# Shaping a minibinder for a MarR-type protein

The target is a bacterial protein containing a MarR-type helix-turn-helix domain. Its binding site spans helices and loops, mixing hydrophobic side chains with polar and charged ones.

Target sequence: MNLEDEIKQKSFTSPYHRMAVNIMFTGNWLHKELASTVRPFGVSLQQHNVLSILRGQHPNPCMLGVIQERMLDRESNATRLVDKLLEKGLVSRCQCPDNRRKVDIVITEKGLELLKQIDSVIKDFQSRFGHLTEEEATLLGNLLDKVRQR

Starting minibinder, 65 residues: DDSEFFRALAEYFLRQAEAVLERRAARRAAGGDGDDDDDDIDDDTDETFLRQYMSAYNFAKLMAQ

The binder's first helix lies against the target's hydrophobic I7, F12, V21 and F25. Its second helix begins with an acidic stretch near target R39, R80, K84 and K88, then runs past target H31 toward M24. Each candidate edits the running best, initially this starting design. All structures and binding outcomes here come from computation rather than experiment.

## 1. I41N and D42Y

With I41N and D42Y in place, the target is predicted to be engaged far worse than by the running best. Early in the second helix, binder I41 rests against target R39, G42, V43 and S44, while binder D42 forms a salt bridge with R39. The edits remove a hydrophobic side chain and a charge together. The candidate has no reliable pose to explain the loss and is dropped.

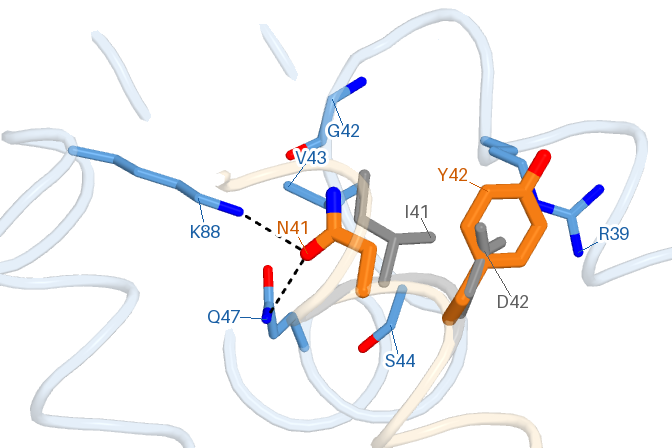
I41N and D42Y near target R39, V43 and S44, with old side chains gray, new ones orange and target residues blue. Dashes in these pictures mark polar contacts in a single prediction; the text counts only contacts that most of the models share.

## 2. L9Y and F49T

With L9Y and F49T, predicted binding comes out about equal to the running best. In the first helix, tyrosine keeps leucine's contacts with target I7 and V21. In the second, the small threonine only grazes target H31 and K32, which phenylalanine covered. Both positions seem tolerant, but neither edit is kept.

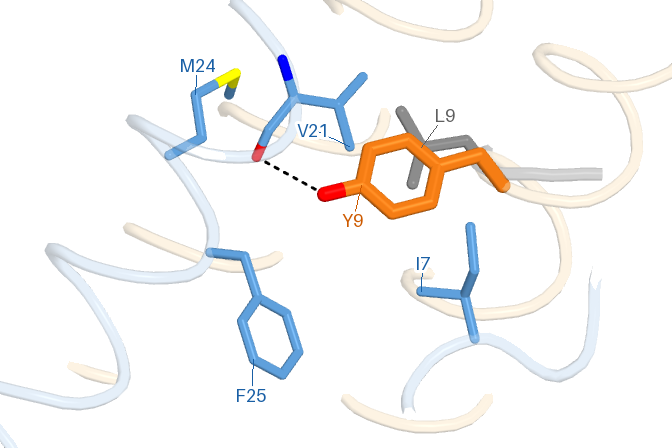
L9Y beside target I7, V21, M24 and F25.

## 3. I41T and E47A

All told, the I41T and E47A variant is predicted to bind more weakly, and it is discarded. It cannot be placed on the target with confidence. Binder E47 only brushed target Q46, so suspicion falls on position 41, where threonine keeps isoleucine's branching but offers less hydrophobic surface.

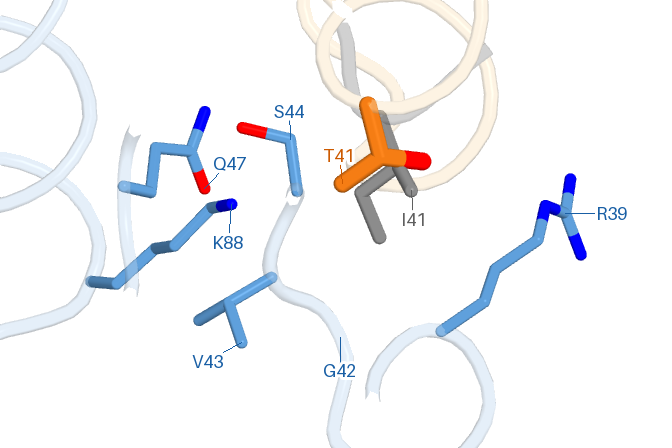
I41T near target R39, G42, V43 and S44.

## 4. A8L and D44Y

With A8L and D44Y in place, modelled engagement is worse than for the running best. Leucine, like alanine, touches target Q9. Binder D44 hydrogen-bonds to target S44, Q46 and Q47 and pairs with R80, whereas tyrosine merely leans on S44, R80 and L81. Losing that polar network plausibly hurts, and the pair is dropped.

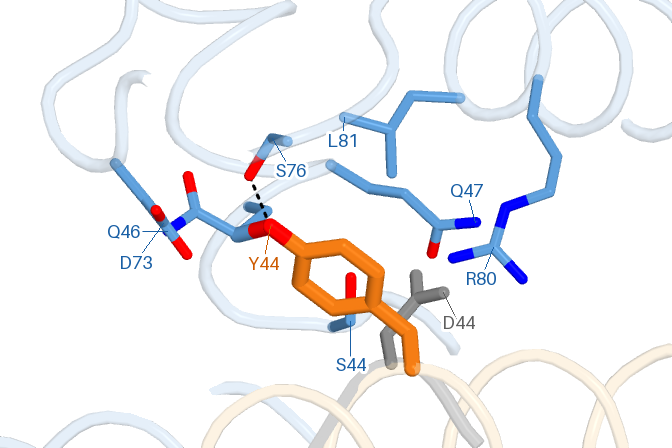
D44Y among target S44, Q46, Q47, R80 and L81.

## 5. F5I and D42Q

With F5I and D42Q, computed binding comes out level with the running best, which stays. Binder position 5 still meets target Q9 and F12 but trades I7 for K10. Glutamine at 42 replaces the salt bridge to target R39 with a hydrogen bond, suggesting that a neutral polar partner suffices there.

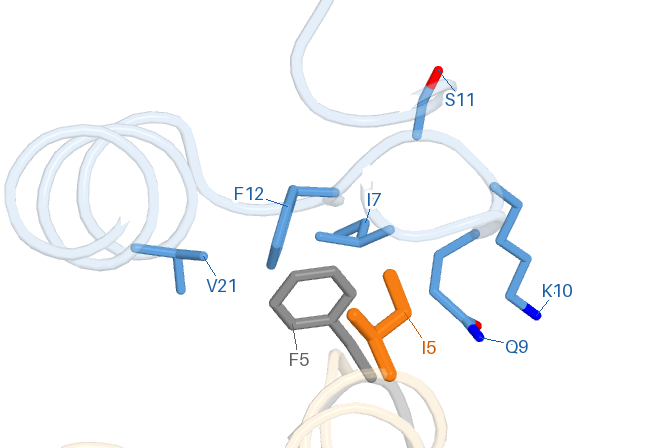
F5I beside target I7, Q9, K10 and F12.

## 6. E4I and D38F

Overall, the E4I and D38F variant is expected to bind no differently, and it is not kept. Binder position 4 goes from no steady contact to skimming target Q9. Phenylalanine at 38 still lies against target R39 but cannot form aspartate's salt bridge, which therefore looks dispensable.

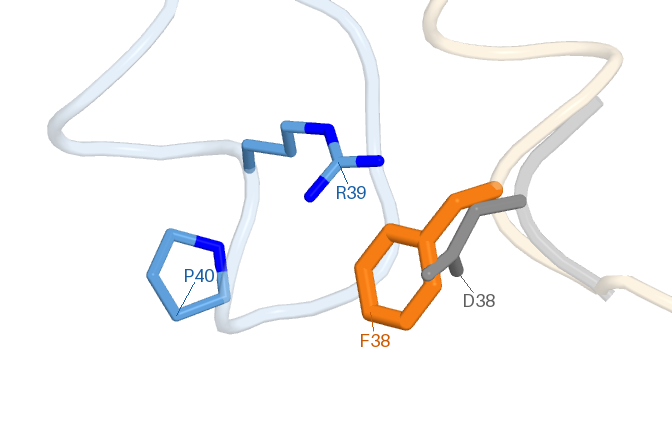
D38F next to target R39 and P40.

## 7. I41G and D44G

With I41G and D44G in place, predicted engagement is far worse, and no dependable pose emerges. Glycine removes both the hydrophobic bulk against target R39, G42, V43 and S44 and the carboxylate that reaches S44, Q47 and R80. It may also loosen the binder's helix. The running best stays.

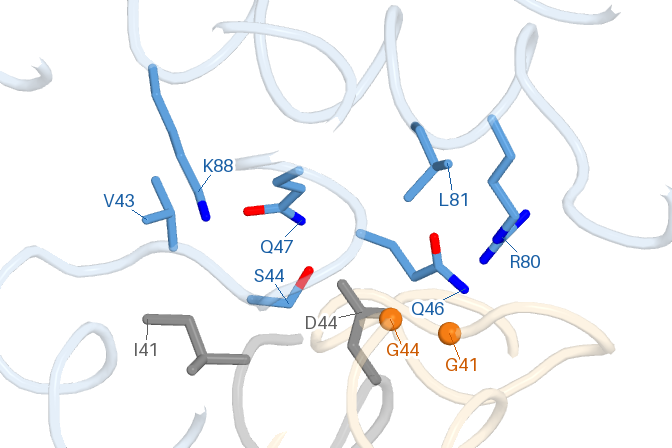
I41G and D44G near target V43, S44, Q47 and R80.

## 8. I41L and E47Q

With I41L and E47Q, modelled binding comes out weaker, so neither is kept. Leucine touches the same target residues as isoleucine, while binder position 47 loses its faint contact with target Q46. Binder D38 also lets go of target R39. Isoleucine's exact shape may matter, though the paired edit leaves this uncertain.

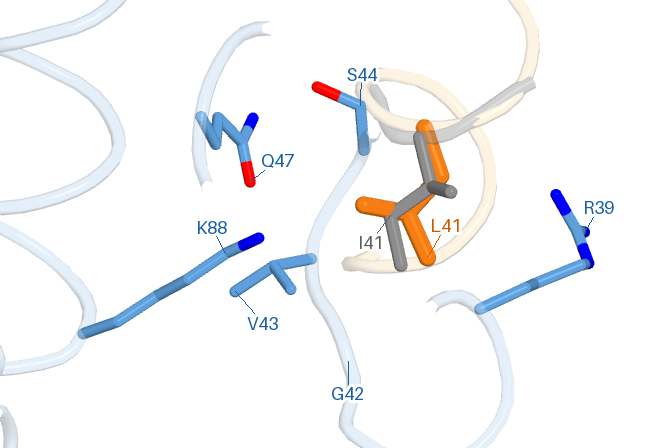
I41L against target R39, G42, V43 and S44.

## 9. A8L and D40P

All told, the A8L and D40P variant is predicted to bind far more weakly and is dropped. Beforehand, binder A8 touches target Q9, and binder D40 engages target Q47, K84 and K88. The new pose is too uncertain to read. Proline lacks a backbone amide hydrogen and restricts backbone geometry, so it may distort the start of the second helix.

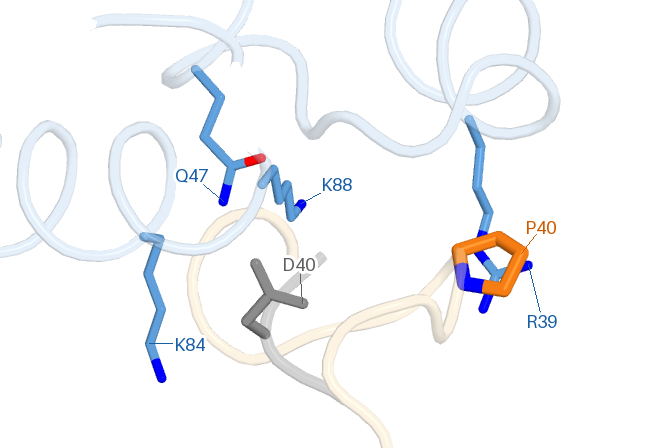
D40P, laid onto the earlier design's pose, near target Q47, K84 and K88.

## 10. L9A and D40Y

With L9A and D40Y in place, the target is predicted to be engaged better, and this becomes the running best. Tyrosine gives up aspartate's hydrogen bond to target Q47 and salt bridge to K88, and lies against L81 and K84, whose hydrocarbon portions suit a ring.

Alanine at 9 keeps target V21 but loses I7, while binder F5, Y12 and F13 gain contacts with target R18, E6 and V21, respectively. The smaller residue may let the first helix settle differently. Either edit could supply the gain.

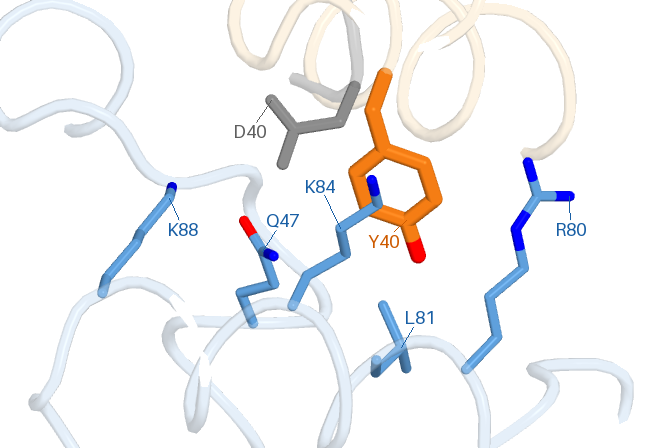
D40Y among target Q47, L81, K84 and K88.

## 11. F6L and T45N

With F6L and T45N, computed binding comes out stronger, and both are carried forward. Binder T45 hardly reached target A35 and S44. Asparagine sits against S44 and hydrogen-bonds to the backbone of target L45. Leucine at 6 keeps target H17 but gives up V21. The new hydrogen bond is an appealing explanation, though no candidate isolates it.

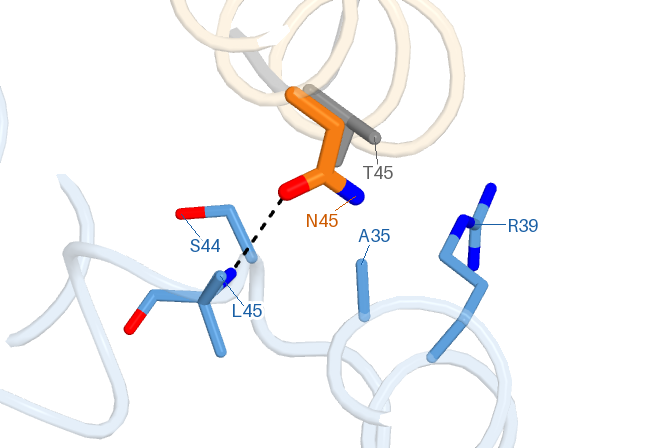
T45N near target A35, S44 and L45.

## 12. E4V and A8Q

Taken together, E4V and A8Q leave predicted binding about the same and are not kept. Binder position 4 stays at the fringe, near target Q9. Glutamine at 8 adds a hydrogen bond to that same residue, perhaps gaining little because water competes for such bonds at an interface edge.

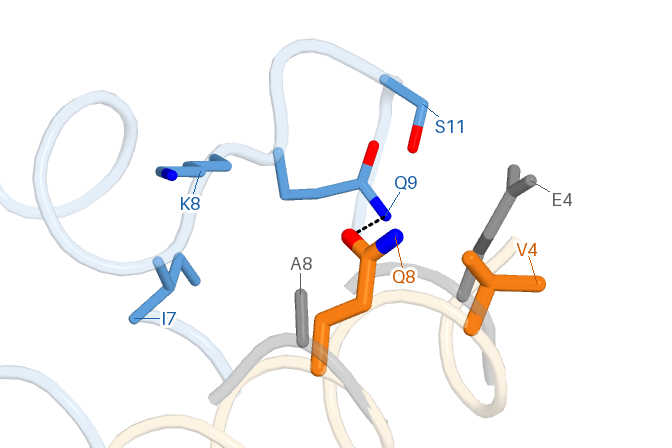
E4V and A8Q near target I7, Q9 and S11.

## 13. A9R and I41S

With A9R and I41S in place, modelled engagement is far worse, with no trustworthy pose, and the pair is dropped. Arginine brings bulk and charge where alanine met the target's hydrophobic V21. Serine removes most of the surface that isoleucine laid against target R39, G42, V43 and S44. Either could be costly.

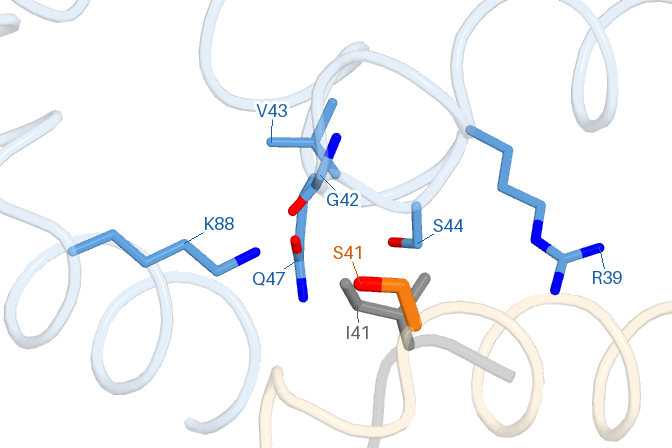
I41S near target R39, G42, V43 and S44.

## 14. N45F and Q52T

With N45F and Q52T, predicted binding comes out far weaker than for the running best, which stays. Phenylalanine spreads over target A35, R39, S44 and L45 but forfeits the hydrogen bond to the L45 backbone. Threonine at 52 hydrogen-bonds to target N28, abandoning glutamine's bond to H31. Broader contact apparently fails to replace well-placed polar groups.

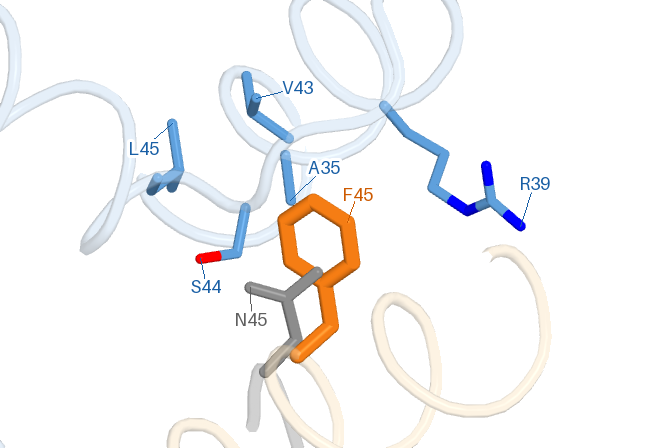
N45F among target A35, R39, S44 and L45.

## 15. D2E and L6I

All told, the D2E and L6I variant is expected to bind no differently and is set aside. In the binder's opening loop, D2 hydrogen-bonds to target T13, S14 and H17, whereas glutamate simply touches S14. Isoleucine at 6 preserves the contact with target H17. Those loop hydrogen bonds seem to contribute little net benefit.

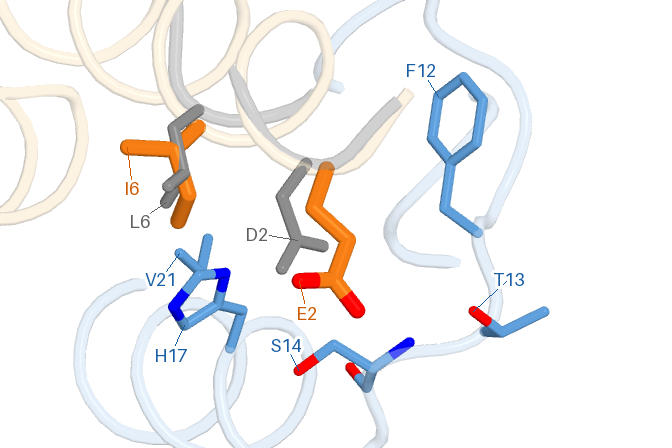
D2E and L6I beside target T13, S14 and H17.

## 16. A60L and L62R

With A60L and L62R in place, predicted engagement is better, giving a new running best. Late in the second helix, binder A60 had no steady partner, but leucine reaches the target's hydrophobic V21 and M24. Position 62 makes no lasting contact before or after. Leucine is thus the likelier contributor, although arginine could act indirectly.

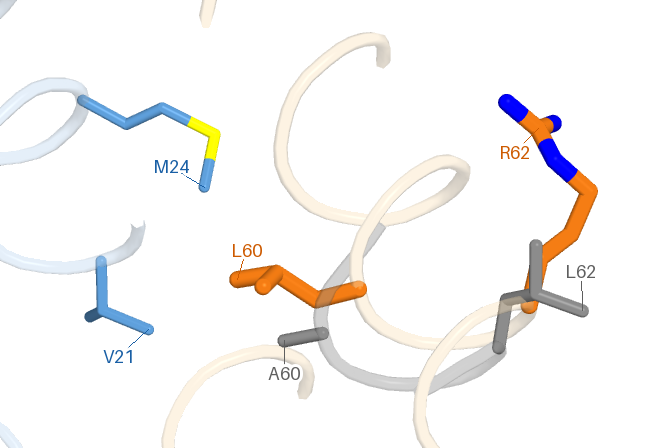
A60L and L62R shown with target V21 and M24.

## 17. D44E and T48V

With D44E and T48V, modelled binding comes out about equal, so neither is kept. Glutamate retains the hydrogen bond to target S44 and adds one to Q47, while valine firms up a glancing contact with target Q46. Binder Y40, however, loses target R80 and L81, and binder D35 loses its salt bridge to R80. Gains and losses may cancel.

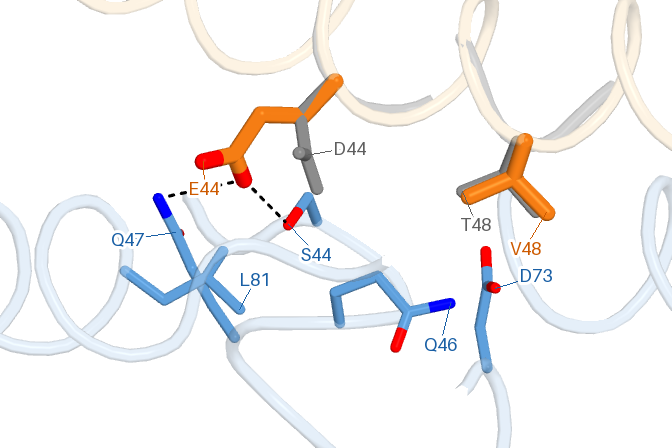
D44E and T48V near target S44, Q46 and Q47.

## 18. A9T and Y40R

Overall, the A9T and Y40R variant is predicted to bind more weakly and is dropped. Threonine keeps target I7 and V21, both touched by A9 in the running best, and hydrogen-bonds to Q9, but binder F5 loses target I7, H17 and R18. Arginine at 40 leaves tyrosine's site on target R80, L81 and K84 to pair with E87, possibly repelled by the positive charges there.

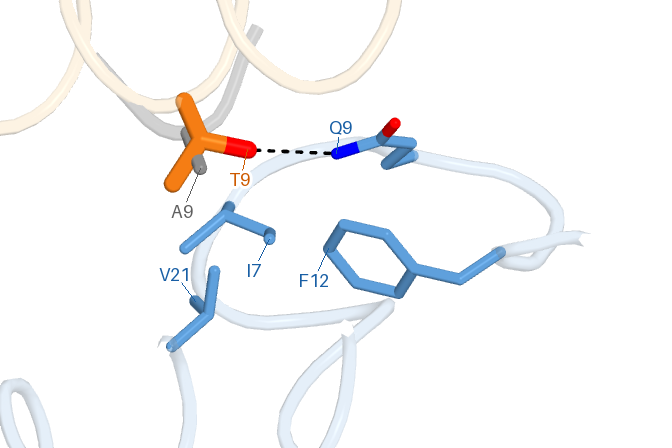
A9T beside target I7, Q9, F12 and V21.

## 19. Y40Q and L60V

With Y40Q and L60V in place, the target is predicted to be engaged about as well as by the running best, which stays. Glutamine loses tyrosine's contacts with target R80 and L81 but hydrogen-bonds to K84. The shorter valine scarcely reaches target V21 and M24. New salt bridges from binder D44 and E47 to target R80 may compensate.

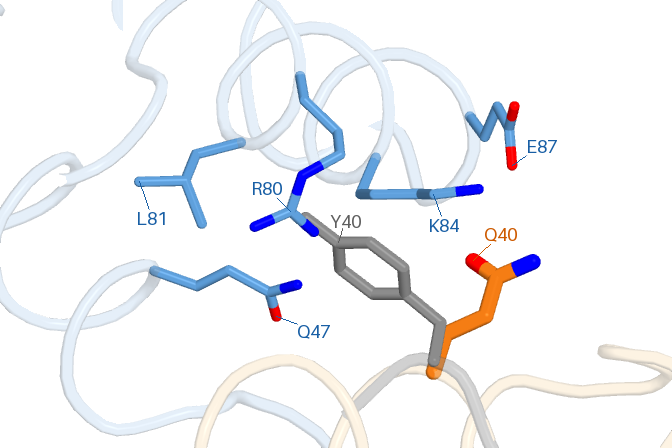
Y40Q near target R80, L81 and K84.

## The overall best design

Candidate 16 is the overall best. It carries F6L, L9A, D40Y, T45N, A60L and L62R, has a confidently modelled interface, and is predicted to bind far better than the starting design.

Final sequence: DDSEFLRAAAEYFLRQAEAVLERRAARRAAGGDGDDDDDYIDDDNDETFLRQYMSAYNFLKRMAQ

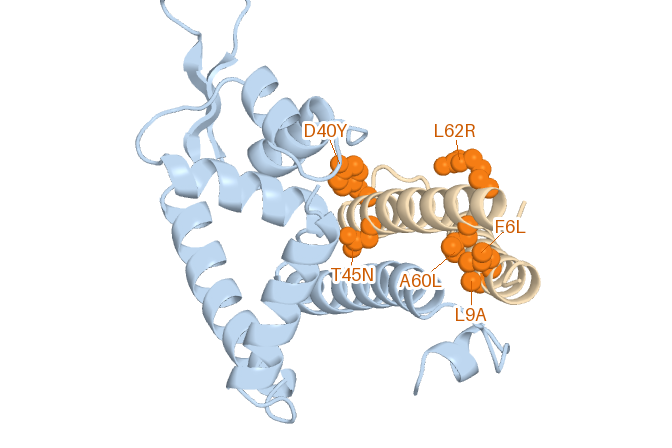
The final complex, with the target pale blue, the binder pale orange and side chains that differ from the start as orange spheres.

## What this target wants from a binder

The predictions favor a precise fit around the target's G42 to S44 loop: isoleucine at binder position 41, an acidic residue at 44, and asparagine at 45, along with glutamine at 52 facing target H31. Every candidate replacing I41 fares worse, even with leucine, though each also carries another edit.

At binder position 40, they favor tyrosine against target R80, L81 and K84, with glutamine apparently tolerated. Over the target's hydrophobic I7, V21, M24 and F25, the favored design places aromatic F5, Y12 and F13, a small A9 and a longer L60. Binder positions 2, 4, 38 and 49 look more forgiving.

Because edits come in pairs, the cautions are inferences. The predictions argue against small or polar residues at 41, proline or arginine at 40, glycine or tyrosine at 44, and giving up the hydrogen bonds of binder N45 and Q52 together.